The target is a PPOX class F420-dependent oxidoreductase from Actinomycetes.

Target sequence: MELTAALDFVRSNDHAVLLTRRRNGEPQMSPVNAGVVDGRICISSQAPRAKVRHLRRDPRASVLLLPDAFYGHWVQVDGPAEIVDQHGPNGPEPALELLVATYRAIAGEHPDWDDYRQAMIADDRVVIRITPERAVGG

Starting minibinder: DDDDPTPEDILVNVLDAYGLGDAYHARRKLKEHGGRPEALAPFNLENLRRAYRDHPEAFPEDERPLFEALVAAE

The two are predicted to dock like this:
């Protein structure tokens, strides 16, 4: 499956399962909402969550995008993840901008962006950003 | 070990389906303000109500009376 076609599916199907690796190499799967920002798959999360800890150690990520129907069309995207957090060398703003862009990609306009940004600061949220390398669909 | 998902990890995954952090923030803020819904913006309150209605079993048992009251008040 071509990566551009897979990303188009993600733009219209945000319900997904993220697969990450535990310390012993076994998989963990968790439900997420995934969007596309600047050609990469972005997922919002709190910083201390299991999936974030896994990806900081082992960046290999797979995302299964699910259709509304159980036996509908589906897409899997694989690639390395990076964690974009509010504690980088350029301060919190790059992460906050990406959190806003991720929300916009998945849900559209927020009714109060200032309130949303303050909530993201208060909760120390991060973005899991996956660079797509492979895709497969059925 | 820090690799295993906790009950909080499971709840947070559920909450993230509602406003991409809005419901998680709303739960924390509600608890910090003694359960008073007036502390929440209407969109945060609605996201939290939806999360609890759809997944009451994901919330800690000691918190459920708070969220039952929240849902009943609408």
């Amino acid at each position: 499956m071509e990566l551009t076609a897979a990303l188009d599916f993600v733009r219209s199907n945000d319900h997904a399962v993220l697969l990450t690796r535990r310390r012993n190499g076994e998989p963990q799967m968790s439900p997420v909402n995934a969007g596309v920002v600047d050609g990469r798959i972005c997922i919002s999360s709190q910083a201390p969550r299991a999936k974030v800890r896994h990806l900081r150690r082992d960046p290999r990520a797979s995302v299964l995008l699910l259709p509304d129907a159980f036996y509908g069309h589906w897409v899997q995207v694989d690639g390395p993840a990076e964690i974009v957090d509010q504690h980088g060398p350029n301060g919190p703003e790059p992460a906050l901008e990406l959190l806003v862009a991720t929300y916009r990609a998945i849900a559209g306009e927020h009714p109060d962006w200032d309130d949303y940004r303050q909530a993201m600061i208060a909760d120390d949220r991060v973005v899991i950003r996956i660079t797509p390398e492979r895709a497969v669909g059925g | 070990d820090d690799d295993d998902p906790t009950p909080e990890d499971i709840l947070v995954n559920v909450l993230d389906a509602y406003g991409l952090g809005d419901a998680y923030h709303a739960r924390r803020k509600l608890k910090e303000h003694g359960g008073r819904p007036e502390a929440l913006a209407p969109f945060n309150l609605e996201n939290l109500r939806r999360a609890y209605r759809d997944h009451p079993e994901a919330f800690p048992e000691d918190e459920r009376p708070l969220f039952e009251a929240l849902v009943a008040a609408e």

Every structure and effect here comes from computer prediction, and none has been confirmed by experiment.

We begin with D9Q, in the binder's first helix, where Asp9 forms a salt bridge with the target's Arg49. The swap is predicted to destabilize the complex severely. The mutant has no reliable pose, so we cannot read its contacts, but a neutral amide probably cannot replace a negative charge beside arginine.

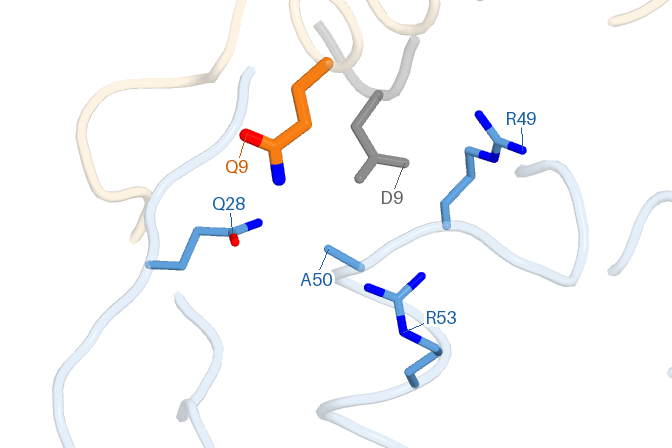
Close-up of D9Q near the target's Gln28, Arg49, Ala50 and Arg53, with the old side chain gray, the new one orange and target residues blue. These views use one predicted model apiece and draw its polar contacts as dashes; the description keeps to bonds found in a majority of the models.

Next comes G19L, at a loop glycine that grazes the target's Tyr103 and Tyr116. The prediction is a less stable complex. Leucine only brushes the target's Tyr103 and Ala107, so its bulk buys little packing, and the loop may miss glycine's flexibility.

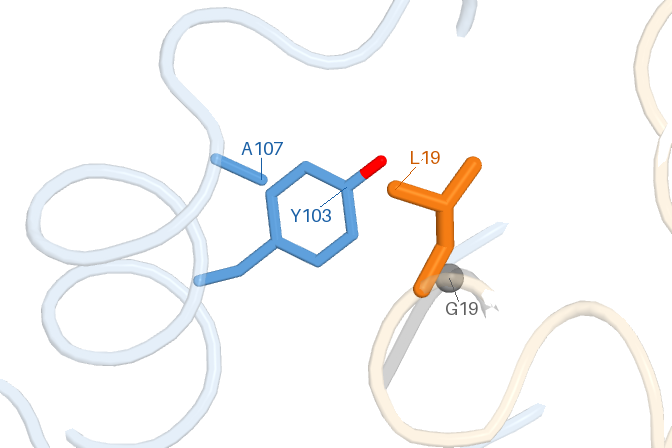
Close-up of G19L with the target's Tyr103 and Ala107.

D16M replaces a first-helix aspartate that hydrogen-bonds to the target's Gln46 and pairs with its Arg125. This is predicted to destabilize the complex. Methionine makes only glancing contact with the target's Asn33 and Arg125, and the binder's Leu20 loses its backbone hydrogen bond to the target's Tyr116. A hydrophobic side chain seems a poor trade for a salt bridge here.

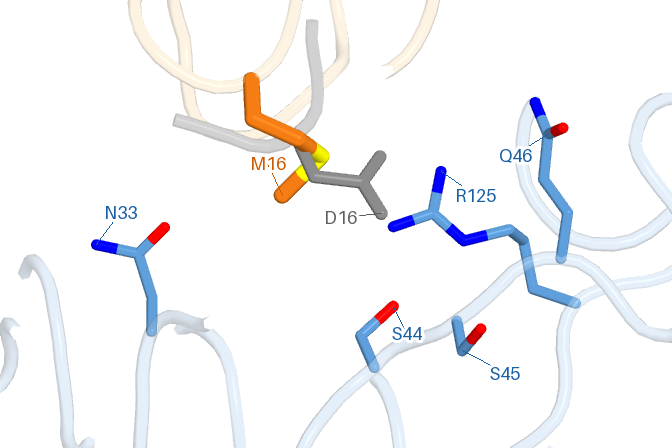
Close-up of D16M with the target's Asn33, Gln46 and Arg125.

With A41E we move to a loop alanine that has no consistent contact with the target. A large stabilization is predicted, and this mutant becomes the working design. Glu41 just skims the target's Asp115, which shares its charge. Elsewhere, the binder's Pro5 gains packing on the target's Ala50, while the binder's Arg28 loses a hydrogen bond. These contacts do not explain the gain.

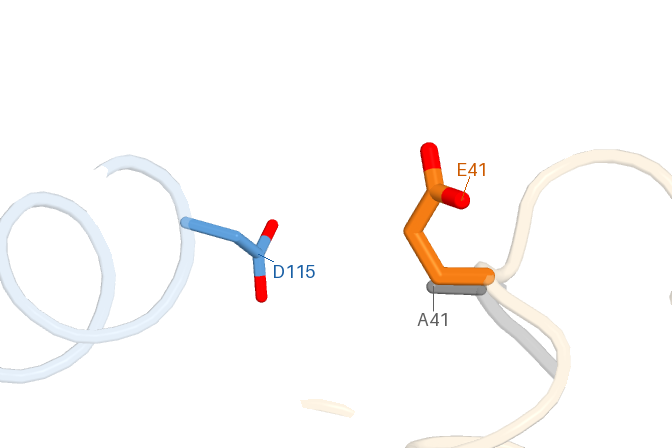
Close-up of A41E with the target's Asp115.

D4S takes us to the binder's N-terminal loop, where Asp4 in the working design pairs with the target's Arg22. The complex is predicted to be much less stable. Serine hardly reaches the target's Gln28, and the neighboring binder residue Asp3 lets go of the target's His54 and Arg57. The salt bridge probably helps hold this whole stretch in place.

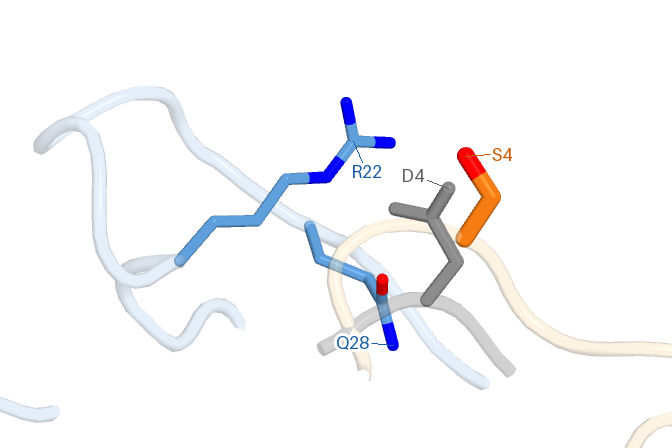
Close-up of D4S with the target's Arg22 and Gln28.

Now consider D3P. The binder's Asp3 packs against the target's Arg22 and Arg23, hydrogen-bonds to the Arg23 backbone, uses its own backbone to bond to His54, and forms a salt bridge with Arg57. Proline here is predicted to destabilize the complex strongly. It keeps only a faint contact with the target's Arg53, and the binder's Asp4 and Pro5 lose their holds too. Lacking both a carboxylate and a backbone NH, proline is likely unable to support this network.

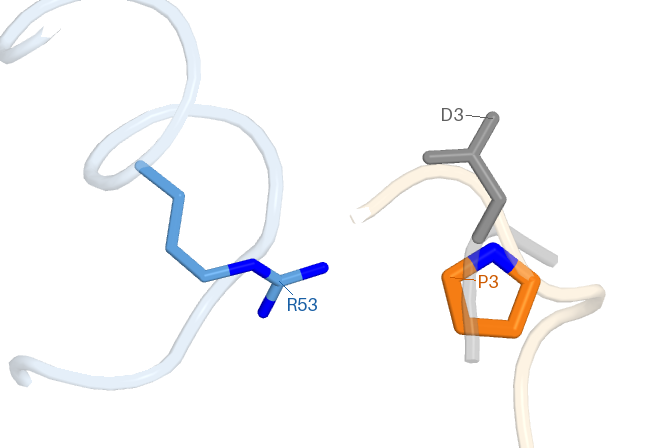
Close-up of D3P with the target's Arg53, the earlier binder overlaid on the new pose.

D3E lengthens that same aspartate, lodged among the target's Arg22, Arg23, His54 and Arg57, by one carbon. The predicted result is a large loss of stability. Glu3 makes no lasting contact, and the binder's Pro5 comes away from the target's Gln28 and Ala50. Charge alone is apparently insufficient, and the carboxylate must also sit at the proper distance from the backbone.

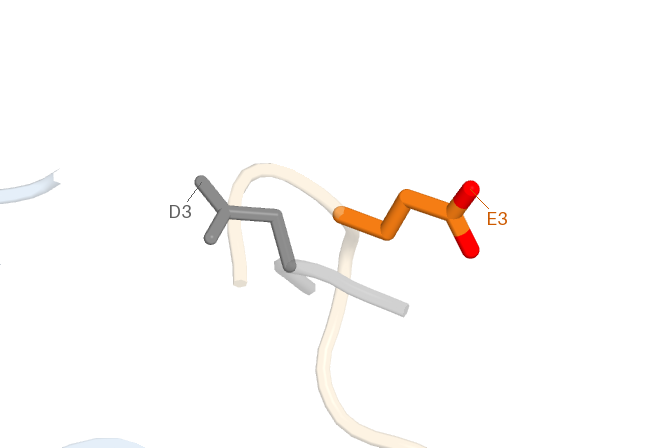
Close-up of D3E, with the earlier binder overlaid on the new pose.

In the binder's second helix, H25I replaces a histidine resting on the target's Ala119. This swap is predicted to destabilize the complex substantially. Isoleucine packs on the target's Ala119 and Asp123, yet far away the binder's Asp9 loses a salt bridge to the target's Arg53, and the binder's Asn13 loses a hydrogen bond to the target's Pro31 backbone. The branched side chain may shift how the binder sits.

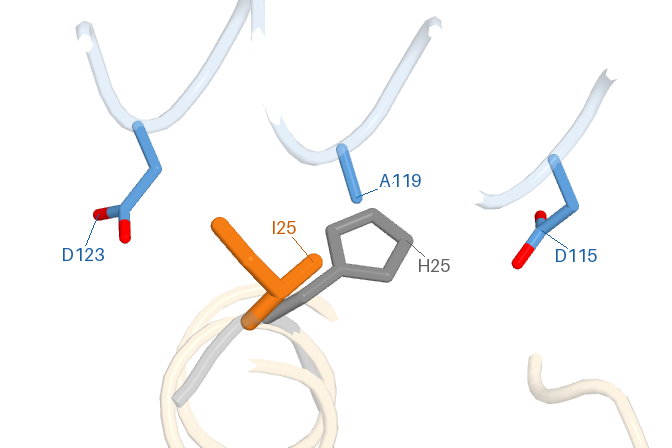
Close-up of H25I with the target's Asp115, Ala119 and Asp123.

Back at the N-terminus, D2E changes a residue whose backbone hydrogen-bonds to the target's Arg53. Predicted stability stays about the same, and the working design keeps Asp2. Glu2 touches that arginine only lightly. Since the original bond came from the backbone, side-chain length may matter little here.

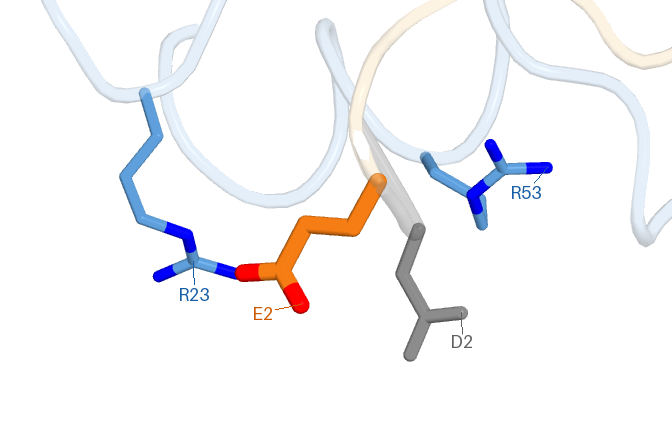
Close-up of D2E with the target's Arg23 and Arg53.

D9F puts an aromatic ring at position 9. In the working design, Asp9 pairs with the target's Arg49 and Arg53, packs on Arg49 and Ala50, and hydrogen-bonds to the Ala50 backbone. We see a steep predicted drop in stability. As with glutamine, no trustworthy pose emerges. Both replacements remove the negative charge, which suggests that this basic patch depends on it.

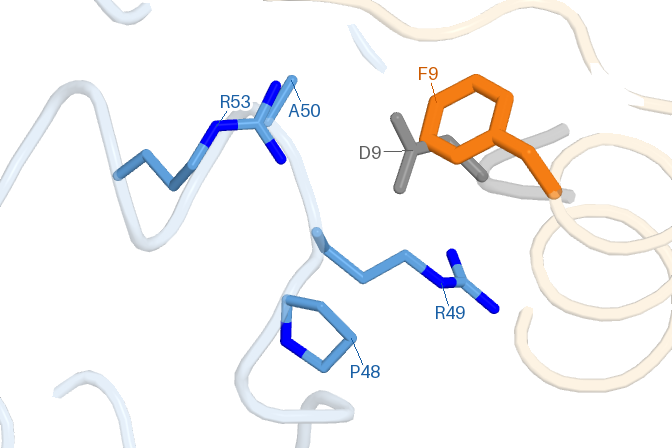
Close-up of D9F with the target's Pro48, Arg49, Ala50 and Arg53.

One residue earlier, E8K reverses the charge of a glutamate at the fringe of the target's Arg49. It is predicted to destabilize the complex greatly. Lysine packs against that arginine, bringing two positive charges together, and the binder's Asp9 loses its contacts with the target's Ala50. Repulsion is the likely cause.

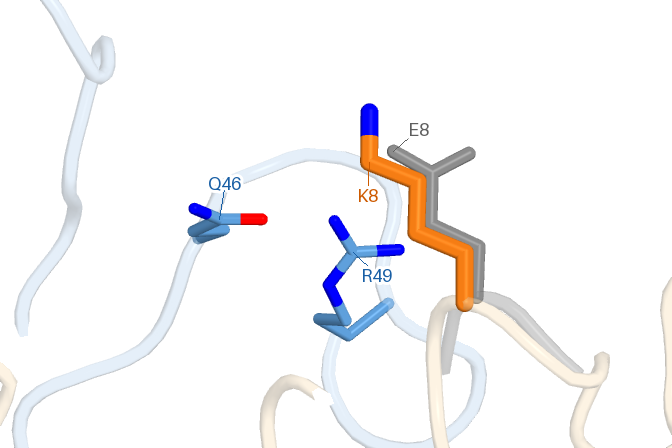
Close-up of E8K with the target's Gln46 and Arg49.

N44Q lies in the binder's third helix, where Asn44 hydrogen-bonds to the target's Asp115. The swap is predicted to stabilize the complex, so it joins A41E in the working design. Glutamine keeps the bond, and the binder's Arg28 regains its hydrogen bond to the target's Ala122 backbone. The longer amide may let this end of the binder settle more comfortably, even though the binder's Glu41 now lies close to the like-charged Asp115.

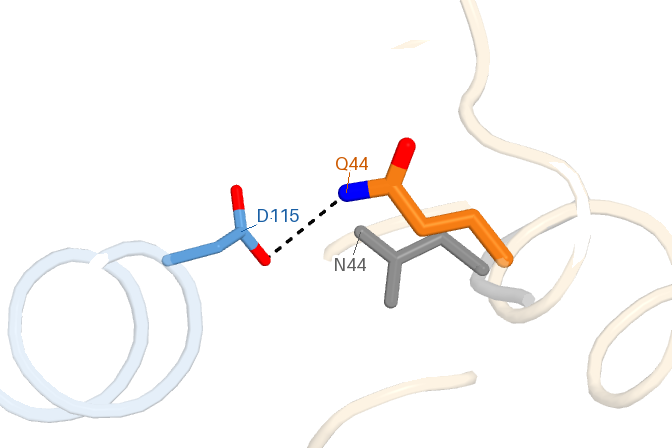
Close-up of N44Q with the target's Asp115.

Q44L then exchanges that glutamine, with its bond to the target's Asp115, for leucine. A far less stable complex is predicted. Leucine scarcely meets the aspartate, and the binder's Asn13 and Leu20 each lose a hydrogen bond as well. Both amides can donate a hydrogen bond to the carboxylate and leucine cannot, which probably accounts for the loss.

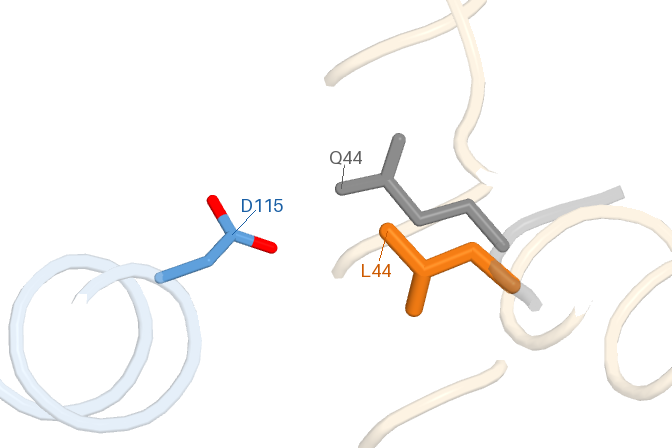
Close-up of Q44L with the target's Asp115.

D22E alters a second-helix aspartate that hydrogen-bonds to the target's His110, packs on His110 and Tyr116, and sits near the negative Asp115. Stability is predicted to fall. Glutamate preserves all of these contacts, so they offer no clear explanation.

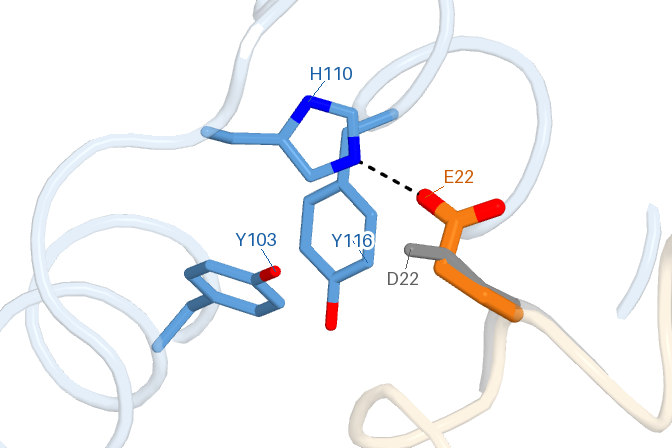
Close-up of D22E with the target's Tyr103, His110 and Tyr116.

D3N returns to the aspartate that engages the target's Arg22, Arg23, His54 and Arg57, keeping its size and removing its charge. This mutant is predicted to destabilize the complex sharply. Asparagine finds no stable contact, and the loop rearranges, with the binder's Asp1 taking over the target's Arg57 and the binder's Asp4 releasing the target's Arg22. Taken with proline and glutamate, this suggests that the site needs both aspartate's charge and its short reach.

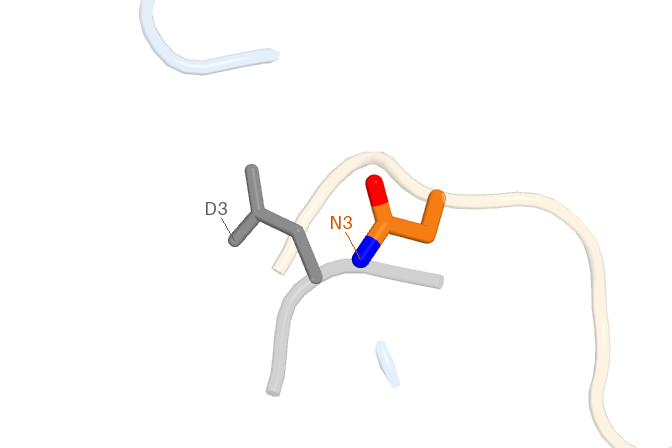
Close-up of D3N, with the earlier binder overlaid on the new pose.

L20F enlarges a loop leucine that packs on the target's Asn33, Tyr103 and Ile106 and hydrogen-bonds through its backbone to Tyr116. The prediction is that it destabilizes the complex. Phenylalanine keeps those contacts and adds the target's Ala107, but the binder's Glu8, Asp9 and Asn13 each lose a polar interaction. The larger ring may fit only by nudging the first helix out of place.

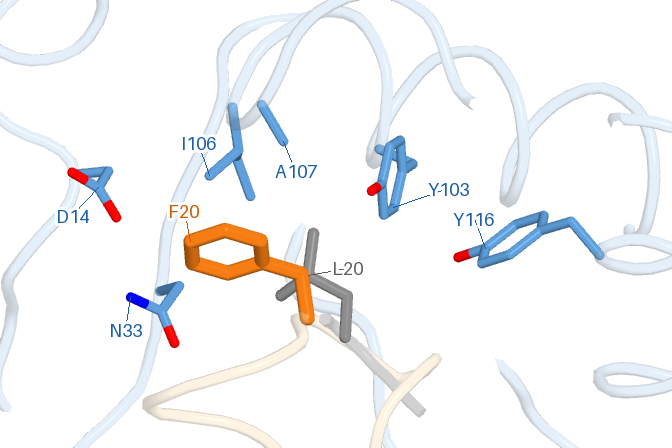
Close-up of L20F with the target's Asn33, Tyr103, Ile106, Ala107 and Tyr116.

The best design overall carries A41E/N44Q and is predicted to form a much more stable complex than the starting binder.

Final sequence: DDDDPTPEDILVNVLDAYGLGDAYHARRKLKEHGGRPEALEPFQLENLRRAYRDHPEAFPEDERPLFEALVAAE

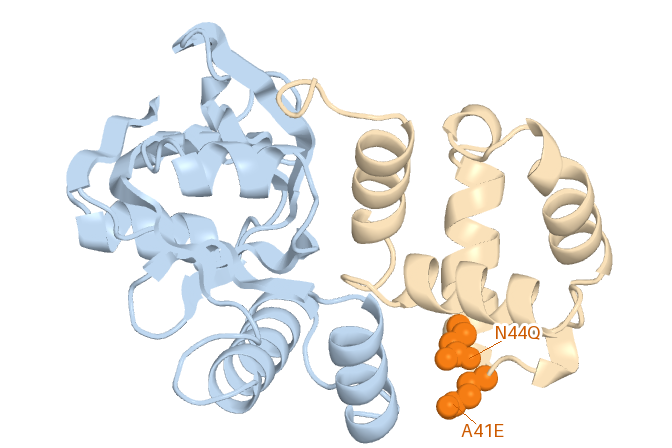
The whole final complex, with the target pale blue, the binder pale orange and the side chains changed by A41E/N44Q as orange spheres.

So what does this target want? The predictions favor, above all, negative charge facing its arginines. The binder's Asp3 serves the target's Arg57, Asp4 serves Arg22, Asp9 serves Arg49 and Arg53, and Asp16 serves Arg125. Position 3 appears to need aspartate specifically, whereas position 2 accepts either acid.

Along the rest of the binder, the predictions favor glycine at 19, a medium-sized hydrophobic leucine at 20 against the target's Tyr103 and Ile106, the shorter acid at 22 and histidine at 25. They also favor a hydrogen-bonding amide at 44, preferably glutamine, facing the target's Asp115, and glutamate at 41, for reasons the contacts leave open.

The modelled results argue against neutralizing the arginine-facing acids, placing a positive charge beside the target's Arg49, trading polar contacts for hydrophobic ones, and adding bulk at positions 19 and 20.